User: How does this 75-residue minibinder sit on its target, a DUF2958 domain-containing protein from Bacteroidales?

Target: MTLLTKQIISKFEKHPIHSQDGKGMDAEVLVKYFNPCGSGTWLITEAEREGDDWCLFGYCHIHEWEWGYLMLSELASLRLPFGLTIERDIYTTKKYVRDFLPQDE

Starting design: SLLAELLARGDSRLPPGGEAILIDVDGYVYVFFRDGRVYAMPAPQADREFAASARVLERIREASDNNRRYRRANQ

Folding the sequences together gives this model.
Amino acid sequence: MTLLTKQIISKFEKHPIHSQDGKGMDAEVLVKYFNPCGSGTWLITEAEREGDDWCLFGYCHIHEWEWGYLMLSELASLRLPFGLTIERDIYTTKKYVRDFLPQDE
Amino acid sequence: SLLAELLARGDSRLPPGGEAILIDVDGYVYVFFRDGRVYAMPAPQADREFAASARVLERIREASDNNRRYRRANQ
């Protein structure tokens, strides 16, 4: 599954690093990336070009939820069991970081 | 169904985010996705592949710039 589309790039260009400072859990999620077979969820709220790559900022869960940075190429290069790769959530209608958090269950 | 039989016989887990169900049974690891995809492989191979991907995921987590993360939380 490709991690970038023209629509996602448009969202990234509109929400550079720092563009949602102070919003916390009210920040708009531009794209959700996830590991389909294990730990890893990345709720991207801001992004900025870095050479031929993208620096991503978001609310991320591997062991616990934490704010952090990562490069898009790091996600794109991941090889998972069963020949899988990191996927993009195309089904959600949730909009803000708080909407994705497990306390809603 | 196959899923129901394997759930009754095997050790199951749900990945964070609820995207798939993994079941360890009879020397195999099965994965069932919400969209109907089903995969299986021998458990020793699955163990090696899961361990390899876990090391890369941990490196990504550890490489996160704590100053960048801390800066956002304090603004």

Reply: The binder's second helix runs along target P81, L80, L78, W42 and Y69. Its sheet gathers V31, Y39 and M41 around target F82, and a loop meets target C37 and G38. All structures and binding outcomes here are computed predictions, not assay measurements. Each variant is compared with the parent, the best design so far.

User: Binder R61, in the second helix, rests against target I62 and H63. What does R61→M do to affinity?

Reply: Nothing meaningful; predicted affinity holds steady, and the parent stays. Methionine touches target C60 instead, suggesting that the positive charge is dispensable.

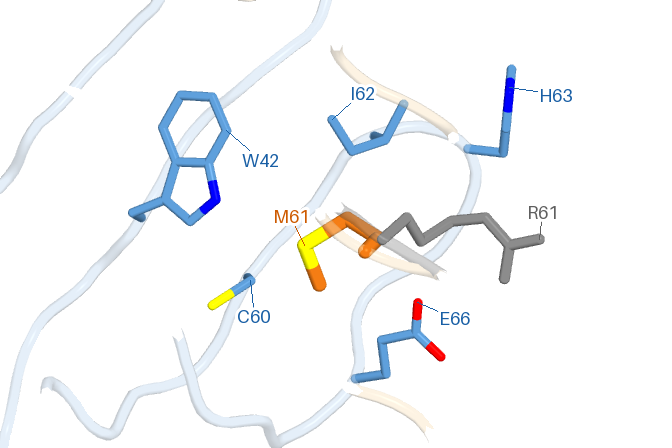
R61→M, with the old side chain gray, the new one orange, and target residues including C60, I62 and H63 blue. The close-ups each come from a single predicted structure, whose polar contacts are dashed; the description keeps to bonds found in a majority of the models.

User: Further along that helix, R68 only grazes target Y69. What consequence does R68→V have for binding?

Reply: Predicted binding becomes much weaker, with no reliable placement on the target. So slight a contact hardly explains this, though branched valine may unsettle the helix.

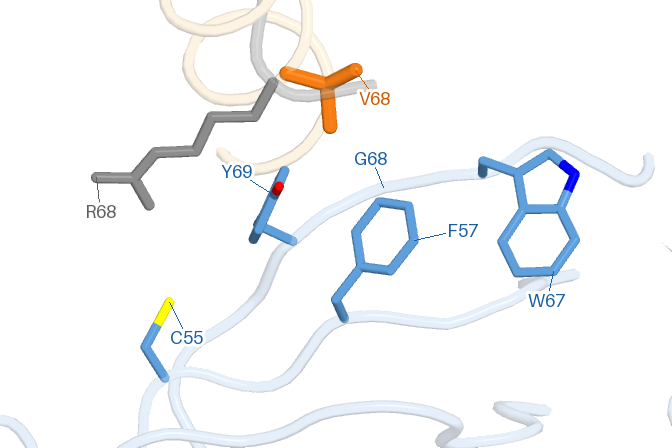
R68→V near target W67, G68 and Y69.

User: Binder R72, near the helix's end, forms a salt bridge with target D21 and touches target F57. Is R72→V deleterious?

Reply: No, it is predicted to be neutral. Valine makes no lasting contact, but binder R71 trades its hydrogen bonds for a salt bridge with target E50, which may compensate.

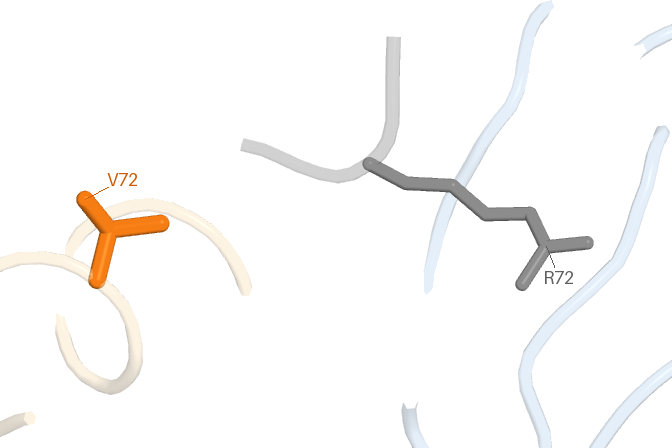
R72→V, with the parent laid onto the variant's pose.

User: The binder's helical E58 hydrogen-bonds to target H63. Does E58→V weaken binding?

Reply: Yes, severely in the prediction, which yields no convincing complex. Valine cannot supply that hydrogen bond and suits helices poorly; either could matter.

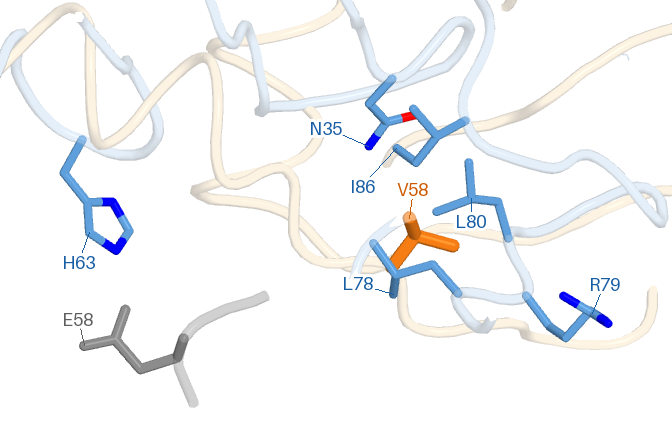
E58→V on the parent's pose, near target H63, L78 and L80.

User: Next door, binder L57 lies against target W42 and L78. How does L57→F affect affinity?

Reply: It lowers predicted affinity. The ring keeps those partners and also reaches target N35, I62, L80 and I86, while binder I60 loses target L70. The extra bulk may shift the helix, so more contact need not mean a better fit.

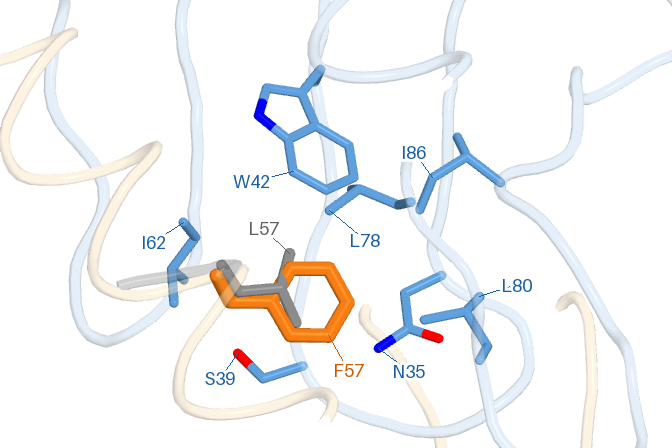
L57→F among target W42, I62, L78 and L80.

User: M41, in the binder's fourth strand, touches target F82. What follows for binding from M41→F?

Reply: Modelled binding becomes far weaker, and the binder's position is uncertain. A rigid ring probably cannot fit beside target F82 as flexible methionine does.

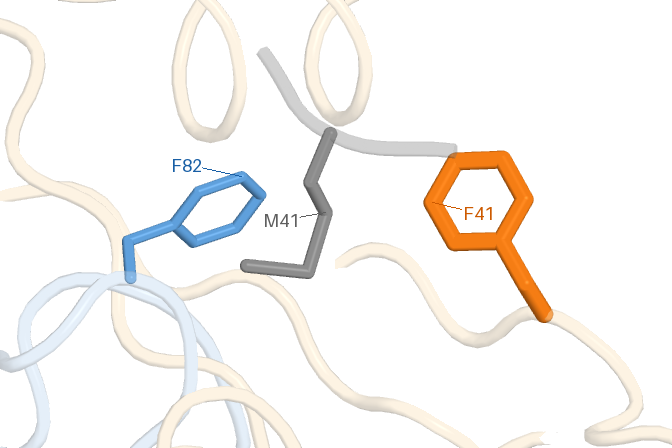
M41→F on the parent's pose, beside target F82.

User: The binder's helical F50 contacts target C37, P81 and F82. Is F50→L deleterious?

Reply: Yes, it is predicted to be. Leucine retains only target P81, apparently lacking the reach to bridge the target loops as the ring does.

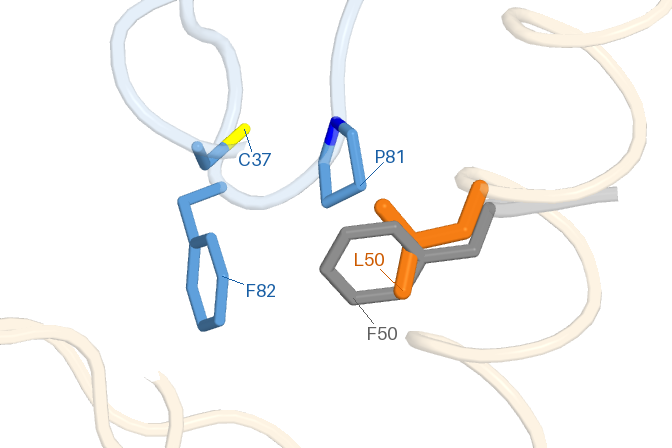
F50→L with target C37, P81 and F82.

User: Binder R69, also helical, has no stable target contact. Does R69→I weaken binding?

Reply: Yes, predicted binding drops sharply, with no dependable pose. The contacts do not explain it; an effect on the helix itself is possible.

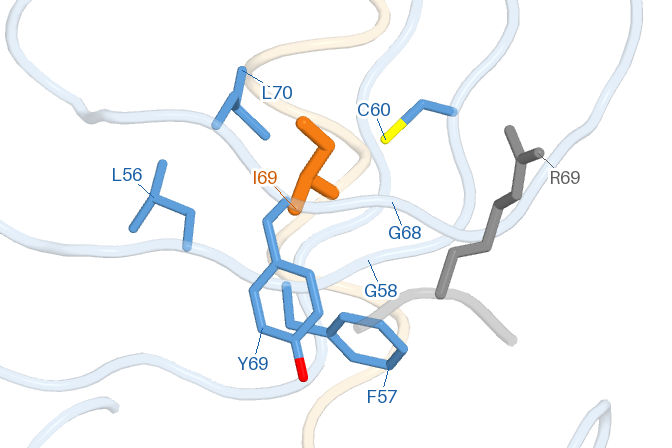
R69→I on the parent's pose, with target F57, G68 and Y69.

User: L22, in the binder's second strand, brushes target C37. What does L22→V do to affinity?

Reply: Computed affinity holds steady. Valine brushes the same residue, so this marginal contact seems to tolerate a shorter side chain.

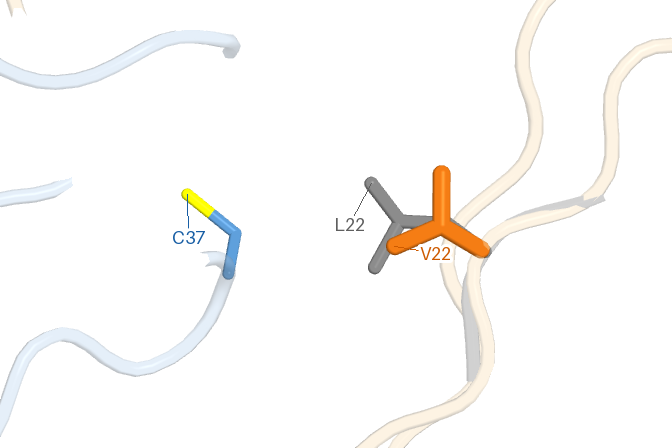
L22→V beside target C37.

User: The binder's helical I60 sits against target L70 and E74. What consequence does I60→L have?

Reply: None of note for predicted binding. Leucine keeps both and adds target W42, while binder L57 loses target L78. Gains and losses along the helix may cancel.

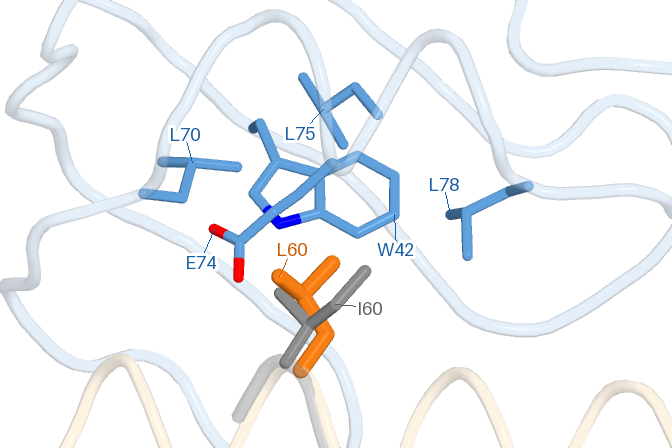
I60→L with target W42, L70 and E74.

User: Binder E49, early in that helix, touches target P81 and hydrogen-bonds to the backbone of target F82. Is E49→L harmful?

Reply: Yes, it is expected to weaken binding. Leucine still meets the proline but loses the hydrogen bond, and binder F50 and S53 lose target F82 and L80, respectively. Glutamate probably holds this target loop in register.

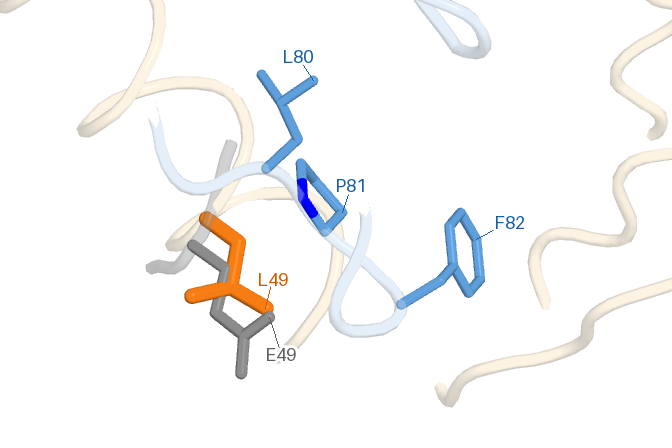
E49→L beside target L80, P81 and F82.

User: In the binder's loop, P15 rests on target C37 and G38. Does P15→A weaken binding?

Reply: No, it strengthens predicted binding, and this variant replaces the starting design as parent. Alanine keeps target C37, while binder P16 takes over target G38. Removing the proline ring may let the loop settle more comfortably.

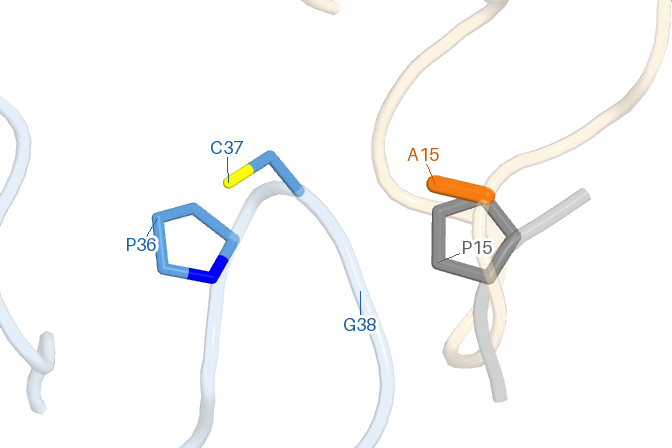
P15→A with target P36, C37 and G38.

User: R37, in the binder's fourth strand, forms a salt bridge with target E87. What does R37→H do to affinity?

Reply: It greatly lowers predicted affinity, leaving no trustworthy arrangement. Histidine is shorter and mostly uncharged, so it probably cannot sustain the salt bridge.

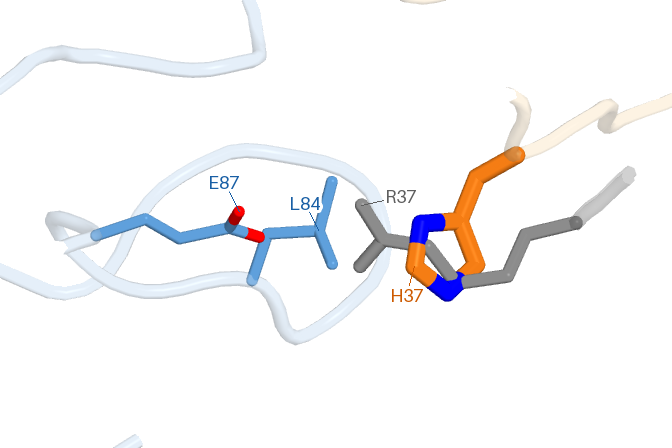
R37→H near target L84 and E87.

User: Binder loop residue G17 makes no consistent target contact. What consequence does G17→N have?

Reply: Predicted binding becomes stronger, and the replacement joins A15 in the parent. Asparagine hydrogen-bonds to the backbone of target N35 and G38. That likely anchors the loop, outweighing a lost contact between binder P16 and target S39.

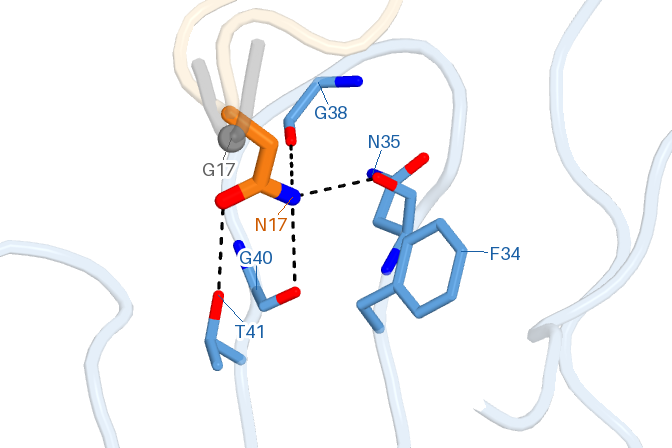
G17→N with target N35, G38 and G40.

User: With binder N17 bonded to that backbone, is N17→D deleterious?

Reply: Yes, strongly so in the prediction, with no settled pose; N17 stays. Aspartate is similar in size but negatively charged, and its side chain cannot donate hydrogen bonds. It may repel backbone carbonyl oxygens that asparagine satisfies and glycine leaves alone.

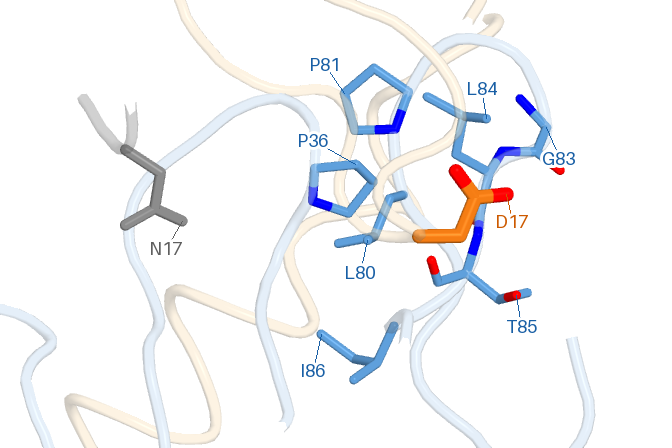
N17→D on the parent's pose, with target P36, L80 and L84.

User: V25, in the binder's second strand, has no regular target partner. Does V25→L weaken binding?

Reply: No, modelled binding looks unaffected, and the parent is retained. Leucine finds no partner either, which probably explains the indifference.

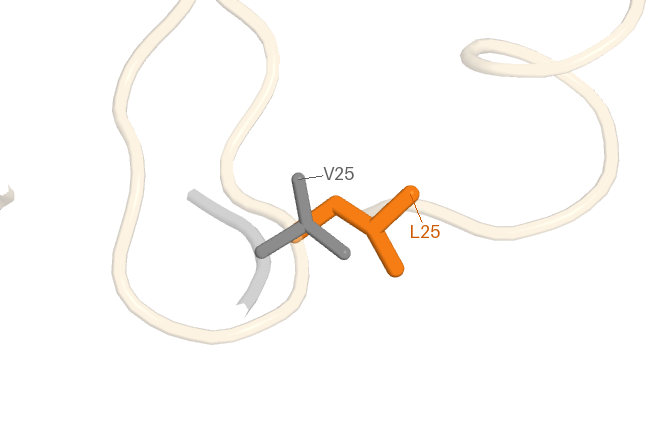
V25→L, with no target residue near enough to draw.

User: A40, in the binder's fourth strand, just skims target F82. What does A40→R do to affinity?

Reply: Predicted affinity is about the same, so alanine stays. Arginine also only skims that ring, suggesting that its added length points elsewhere.

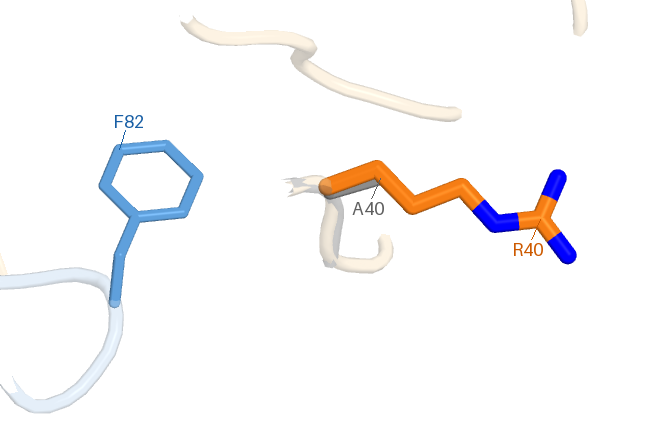
A40→R beside target F82.

User: In the current parent, helical L57 contacts target W42, I62 and L78. How does binding respond to L57→Y?

Reply: It is predicted to become much weaker, with no credible docking. As with phenylalanine, the ring probably crowds the site, and burying a hydroxyl could add to the cost.

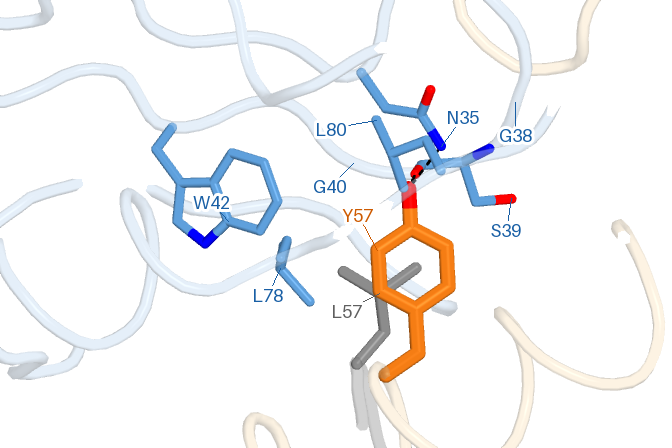
L57→Y on the parent's pose, near target W42, L78 and L80.

User: F33, in the binder's third strand, lies against target P36 and L84. Is F33→L deleterious?

Reply: No, it is predicted to be advantageous and is carried forward. Leucine keeps both partners. Binder E19 gains a salt bridge with target K32, although binder A15 loses target C37 and binder D35 nears the like-charged target E87. The smaller side chain may let the binder seat better overall.

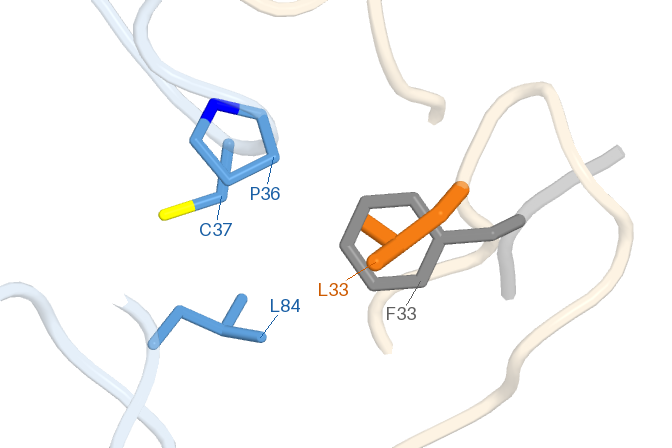
F33→L with target P36, C37 and L84.

User: Which design comes out best overall?

Reply: The variant combining P15→A, G17→N and F33→L, which has a confidently modelled interface and is predicted to bind far better than the start.

Its sequence: SLLAELLARGDSRLAPNGEAILIDVDGYVYVFLRDGRVYAMPAPQADREFAASARVLERIREASDNNRRYRRANQ

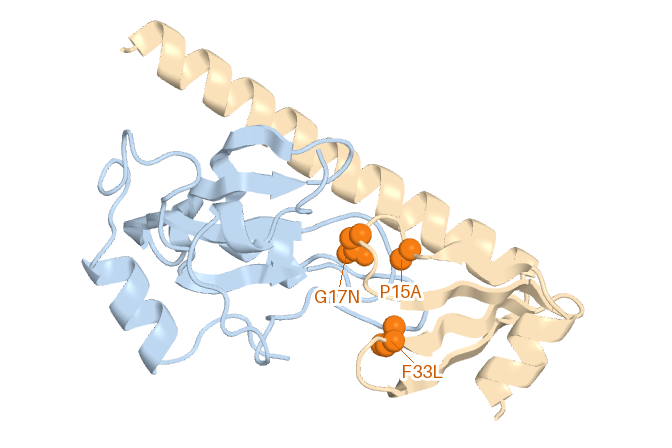
The whole final complex, with the target pale blue, the binder pale orange, and binder A15, N17 and L33 as orange spheres.

User: What does this target want from a binder?

Reply: The predictions favor hydrophobic side chains of well-matched size. Target F82 is surrounded by binder V31, Y39, M41 and F50, with flexible methionine preferred to phenylalanine at 41 and the aromatic ring preferred to leucine at 50. Leucine does better than the rings tried at binder 57, against target W42, and at binder 33, against target P36 and L84.

Around that packing, they favor specific polar partners: binder N17 bonding to the backbone of target N35, G38 and G40, binder E49 to the backbone of target F82, binder E58 to target H63, and a long, positive R37 facing target E87. Alanine is preferred to proline at binder 15. Binder positions 22, 25, 40, 60, 61 and 72 tolerate the replacements tried, without clear benefit.

The predictions argue against aspartate at binder 17, histidine at 37, and hydrophobic replacements like those tried for the glutamates at 49 and 58. They also disfavor valine at 68 and isoleucine at 69, even though these helical positions start with little or no target contact.